# Designing a minibinder against an E2 ubiquitin-conjugating enzyme

The target was a eukaryotic E2 ubiquitin-conjugating enzyme.

Target sequence: MVNCKNIALGVHVIFNEQDVFDIQADIEGPVDTPFQGGVFRCKLILPPQFPQIAPKGLFNTKIFHPNVSEKGEICVNTLKKDWNPLQWSLKNIFEVIKCLLIVPFPESSLNEEAGKLFMENYDEYFKRAKLLTGIYAIKQDGNVLKGNNQNVNDDAEKKNKLTQIQQKKENDQKKWLKRI

Starting minibinder: MNENARRLLELVKKAPDGQFILIIYLTGRMTPEMARAFIERMKREGHPGLVEVLEDVLEELEAQ

All structures and binding outcomes here are computed predictions, and none was measured in an experiment.

## Step 1: N to K at position 2, Q to V at position 19, L to P at position 26, E to K at position 40

These replacements were a large predicted setback, and the starting design remained the running best. The variant could not be placed on the target with confidence. In the starting binder, Q19 had rested against the target's F15 and L90, and L26 against its F21, while positions 2 and 40 made no lasting contact. Proline lacks a backbone amide hydrogen, so P26 may have disrupted the second helix, although it was not tested alone.

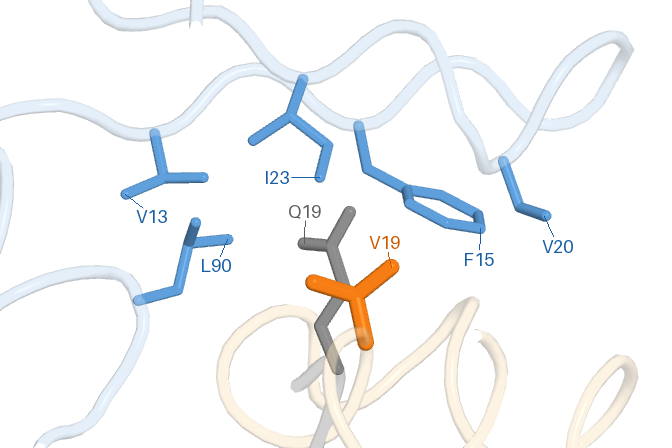
Q to V at position 19 beside the target's F15, V20, I23 and L90, with the old side chain gray, the new one orange and target residues blue. In every panel, a dashed line is a polar contact in that particular model; some don't hold up in repeat predictions, and the text doesn't count them.

## Step 2: A to E at position 5

Relative to the running best, this variant was predicted to bind about the same, and it was not kept. Neither side chain engaged the target from this spot in the first helix, so the added charge apparently had nothing to act on.

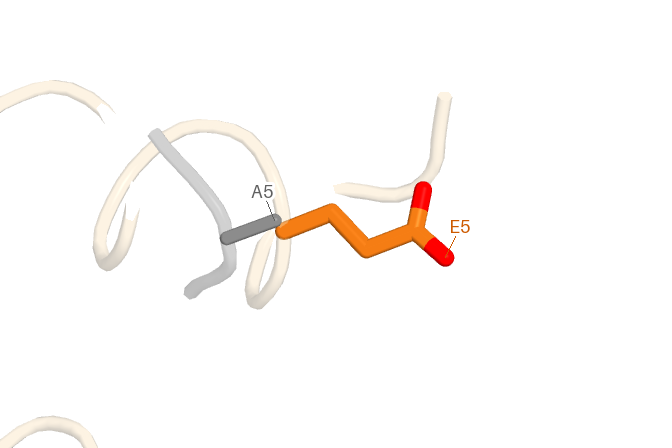
A to E at position 5, with no target residue near enough to draw.

## Step 3: F to V at position 38, R to N at position 41

Predicted binding decreased, and the pair was dropped. Both positions lie in the binder's third helix. F38 had covered the target's P85 and L86, whereas valine only grazed L86. R41 had hydrogen-bonded to the backbone of the target's L86 and Q87 and lain along Q87; asparagine kept only the bond to L86. Shorter side chains probably reached this loop less well, though their separate costs were unresolved.

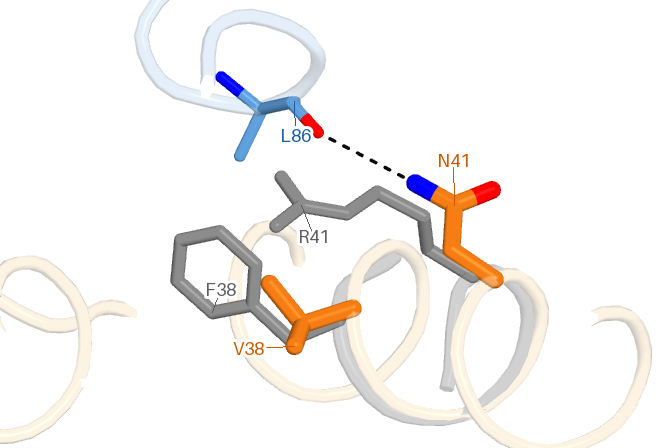
F to V at position 38 and R to N at position 41 near the target's L86, with the old binder laid onto the new pose.

## Step 4: K to R at position 13, Q to R at position 19, I to V at position 23, A to I at position 37

Modelled engagement of the target was essentially unchanged, so the running best stayed. R13 formed a salt bridge with the target's E17 but gave up lysine's contact with F15. R19 kept the target's F15 while losing L90 and a backbone hydrogen bond to V20. The smaller V23 no longer reached the target's L46, and I37 met L86 as alanine had. Gains and losses may have cancelled.

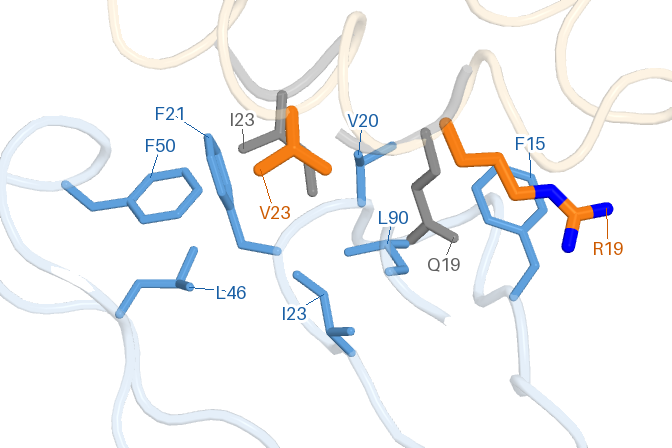
I to V at position 23 and Q to R at position 19 among the target's F15, V20, F21, I23, L46, F50 and L90.

## Step 5: Q to V at position 19, E to K at position 62

With these replacements, predicted affinity rose, and the variant became the running best. In the second helix, V19 gave up glutamine's hydrogen bond to the backbone of the target's V20, kept F15 and L90, and added the target's I23. The binder's P16 also settled against F15.

A small nonpolar side chain plausibly suits such oily surroundings. Position 62 stayed clear of the target, which makes V19 the likelier contributor without proving it. Valine's presence here also suggested that it had not by itself spoiled step 1.

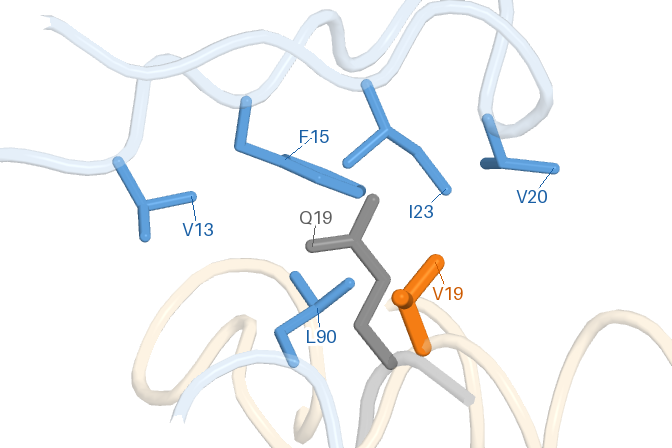
Q to V at position 19 beside the target's V13, F15, V20, I23 and L90.

## Step 6: L to K at position 26

This binder was expected to grip the target about as firmly as the running best, and it was set aside. By now L26 only brushed the target's V20, and lysine did likewise. The position seemed peripheral enough to accept a charge, provided the residue was comfortable in a helix.

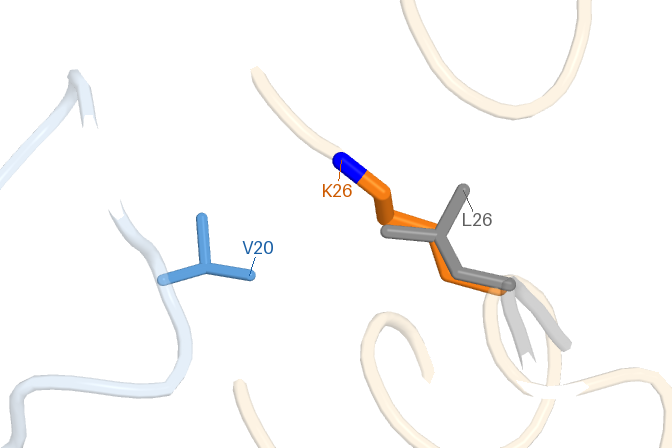
L to K at position 26 near the target's V20.

## Step 7: A to D at position 15, L to K at position 26, A to E at position 37, L to F at position 50

The predicted result was an improvement, and all four replacements were carried forward. The binder's D15, K26 and F50 made no steady contact, and E37 leaned on the target's L86 as alanine had. The new contact was between the binder's P16 and the target's K5. These observations do not really explain the gain, and K26 alone had been neutral.

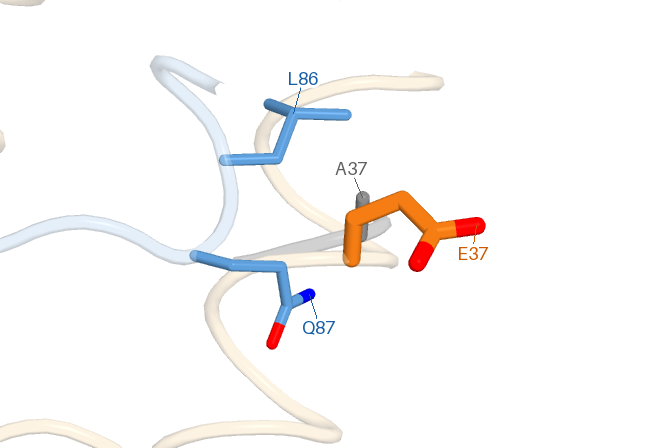
A to E at position 37 beside the target's L86 and Q87.

## Step 8: R to A at position 41

Compared with the running best, this variant was predicted to bind worse, and arginine stayed. R41 had hydrogen-bonded to the backbone of the target's L86 and rested on Q87; alanine did neither. The binder's P16 also lost the target's K5. This single replacement suggested that the loop rewards a long hydrogen-bond donor at position 41, in keeping with step 3.

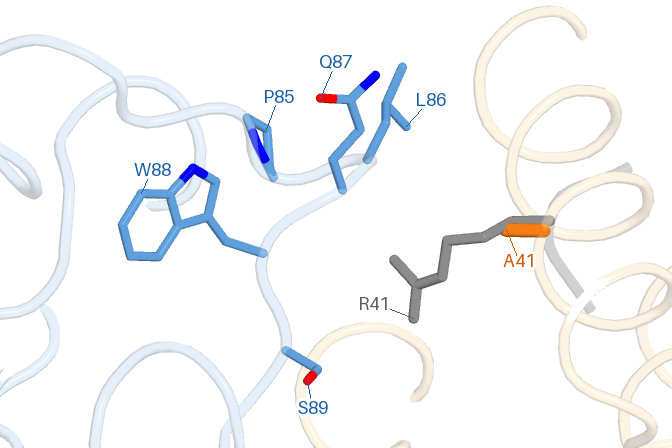
R to A at position 41 beside the target's loop from P85 to S89.

## Step 9: K to E at position 14

No real change in binding was predicted, and the replacement was not retained. K14, at the end of the binder's first helix, had only skimmed the target's K5, whereas glutamate formed a salt bridge with it. Ion pairs at an interface's edge often earn little because water competes for both charges, which may have been the case here.

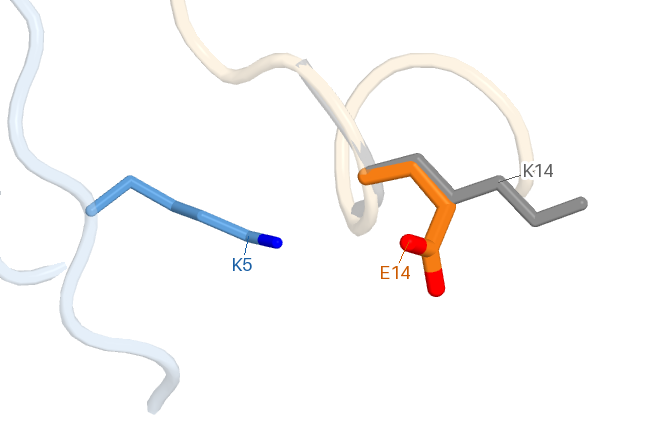
K to E at position 14 next to the target's K5.

## Step 10: L to Y at position 9

Computed engagement persisted at about the same level, and leucine was kept. L9 had lain against the target's F15. Tyrosine instead met the target's E17 and V20 and hydrogen-bonded to the E17 backbone, while the binder's K13 lost its salt bridge to that residue. It looked like an even trade.

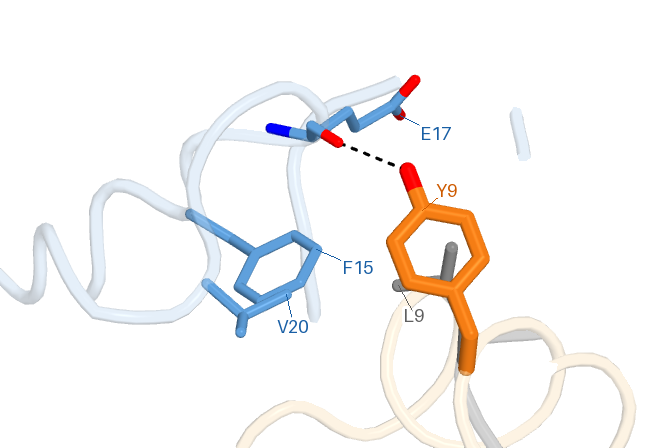
L to Y at position 9 near the target's F15, E17 and V20.

## Step 11: I to L at position 24

Predicted affinity held steady, leaving the running best in place. Both isomers sat against the target's F50 and P51, although the binder's R29 lost its contact with P51. Nonpolar bulk of this size seemed to serve whichever way it branched.

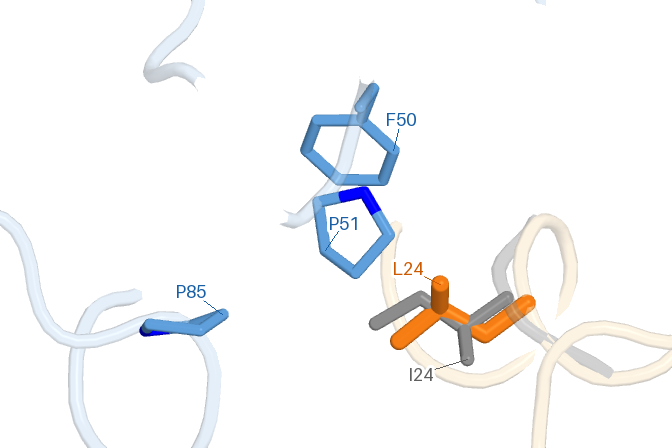
I to L at position 24 beside the target's F50, P51 and P85.

## Step 12: G to N at position 18

This replacement gave a firmer predicted grip and became part of the running best. Glycine, in the loop before the second helix, had made no lasting contact, and asparagine only grazed the target's S89. Next door, however, the binder's D17 gained a backbone-to-backbone hydrogen bond with the target's L90. The benefit was probably indirect, with asparagine favoring a loop shape that presented D17 to the start of a target helix.

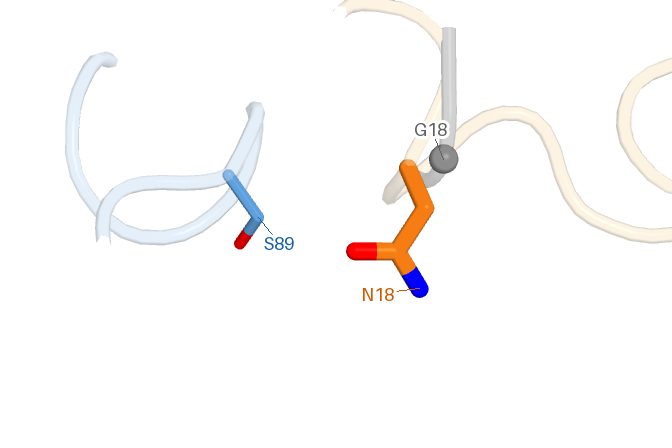
G to N at position 18 near the target's S89.

## Step 13: V to R at position 12, R to V at position 41

The pair amounted to a large predicted setback and was discarded. V41 lost arginine's hydrogen bond and its contact with the target's Q87, retaining only a faint touch on L86. R12 still met the target's F15, but the binder's L9 came away from F15 and its K13 from E17, salt bridge included. Losing R41 had already been costly alone; a bulky charge at position 12 may have added to that by displacing the first helix.

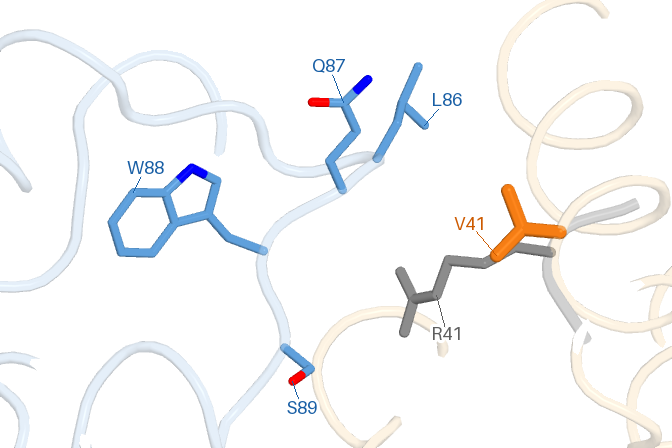
R to V at position 41 beside the target's L86, Q87, W88 and S89.

## Step 14: N to T at position 18, E to W at position 37

This variant was predicted to bind worse than the running best and was rejected. T18 no longer touched the target's S89, and the binder's P16 lost the target's V13. Tryptophan found no partner beyond the target's L86, which glutamate already reached. The branched threonine may have unsettled the binder's loop, though a cost from W37 could not be excluded.

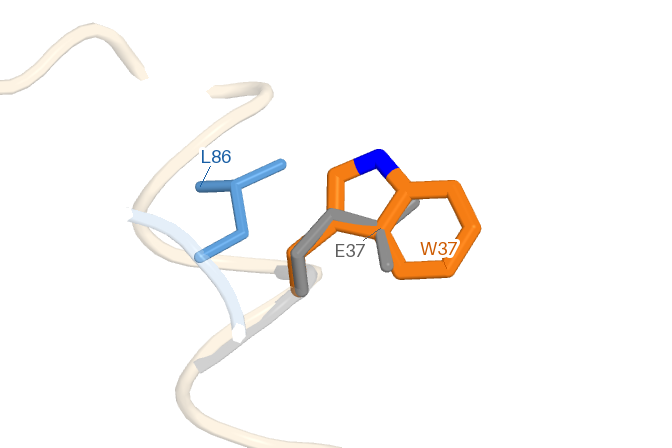
E to W at position 37 against the target's L86.

## Step 15: D to N at position 15, N to T at position 18, V to I at position 19, R to K at position 29

Modelled binding declined, and none of these was kept. In the binder, position 15 remained out of contact, and K29 preserved arginine's hydrogen bonds to the backbone of the target's P48 and F50. I19 reached the target's F15, V20 and I23 as well as L90, so broader contact did not guarantee a gain. As in step 14, T18 lost the target's S89 and P16 lost its V13, making threonine the common suspect, though it was never isolated.

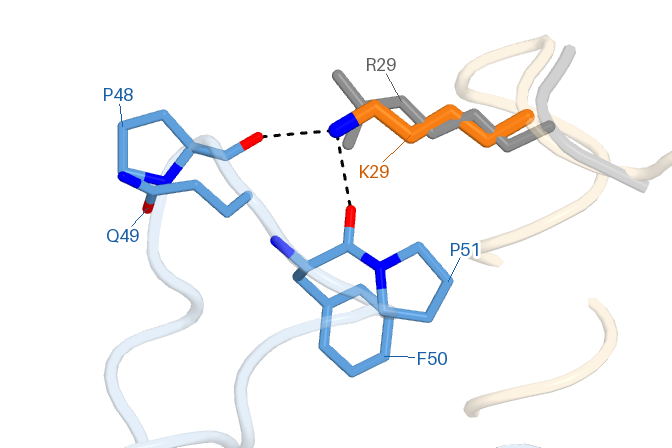
R to K at position 29 beside the target's P48, Q49, F50 and P51.

## Step 16: D to S at position 17, V to R at position 19, F to S at position 20, I to Y at position 23

Predicted engagement waned sharply, and the variant was abandoned. No reliable pose emerged. The binder's D17 had hydrogen-bonded to the target's S89, L90 and K91, and V19 had rested on L90. Its F20 had occupied a pocket lined by the target's F50, P55, W83, L90 and I93, while its I23 met V20, F21, L46 and F50. Putting polar or larger groups throughout this mostly hydrophobic center probably dismantled it, but no single replacement could be blamed.

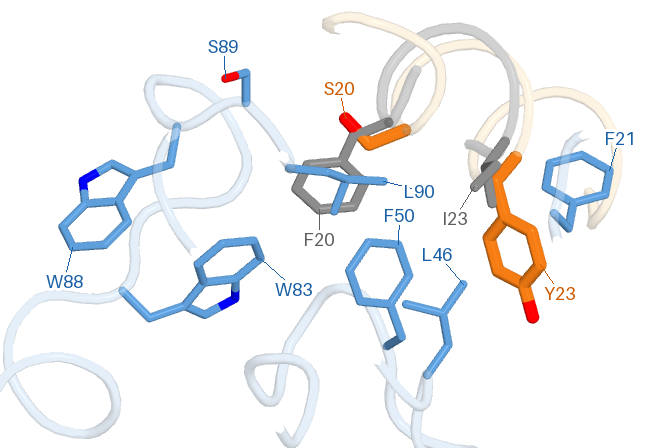
F to S at position 20 and I to Y at position 23 among the target's F21, L46, F50, W83, W88 and L90.

## Step 17: N to Y at position 4, E to A at position 37, K to E at position 43, E to R at position 55

With these replacements, computed affinity stayed level, and the running best stood. Binder positions 4, 43 and 55 had no steady contact before or after. A37 still touched the target's L86, which hinted that glutamate was not essential to the gain in step 7.

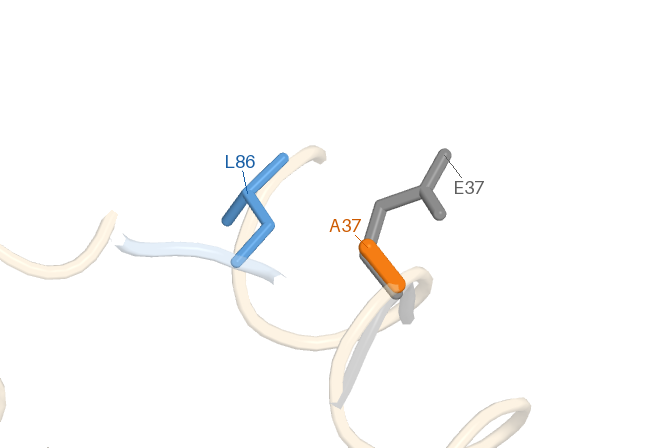
E to A at position 37 beside the target's L86.

## Step 18: F to I at position 20

This binder was predicted to hold the target about as firmly as the running best, and phenylalanine stayed. Isoleucine kept the target's F50 and L90 but lost P55, W83, S89 and I93. Meanwhile the binder's I23 gained the target's I23, and its F38 gained P85. This repacking may have compensated, suggesting that the pocket accepts a nonpolar residue without an aromatic ring.

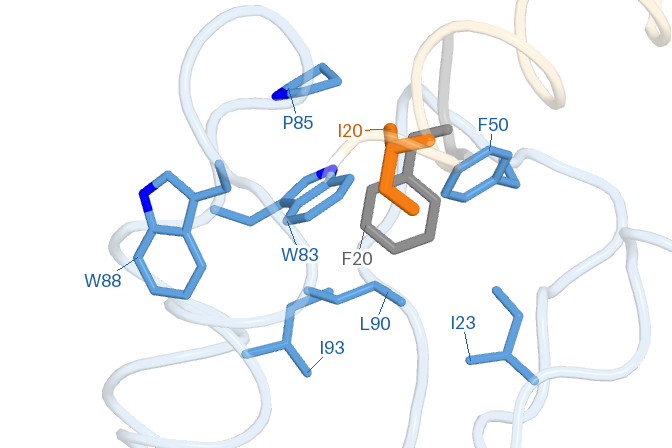
F to I at position 20 among the target's F50, W83, L90 and I93.

## The final design

The best design overall came from step 12 and included the replacements from steps 5 and 7. It was predicted to bind far better than the starting design, with a confidently modelled interface.

Final sequence: MNENARRLLELVKKDPDNVFILIIYKTGRMTPEMAREFIERMKREGHPGFVEVLEDVLEELKAQ

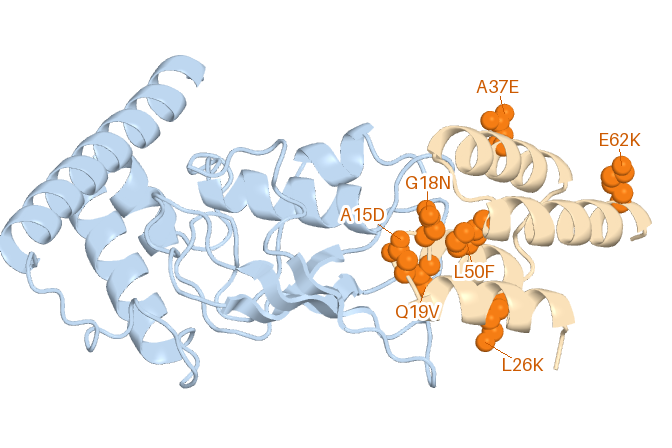
The final complex, with the target pale blue, the binder pale orange and side chains that differ from the start as orange spheres.

## What this target wants from a binder

The predictions favor a nonpolar face on the binder's second helix: valine at position 19 against the target's L90, phenylalanine or isoleucine at 20 by its F50 and L90, isoleucine at 23 over its V20, F21 and L46, and isoleucine or leucine at 24 by its P51. The binder's L9, V12 and P16 extend this surface over the target's F15, and M34 and F38 cover its L86.

Around that center, the models favor hydrogen bonds to the target's backbone. The binder's D17, with asparagine beside it at 18, engages L90 and K91, R29 reaches P48 and F50, and R41 holds L86. The support is most direct for N18 and R41, each tested by a single replacement.

The predictions argue against shortening R41 and, less cleanly, against threonine at 18, arginine at 12, proline in the second helix and polar groups across the hydrophobic center. An extra salt bridge at the rim, or more bulk at position 37, brought no predicted benefit.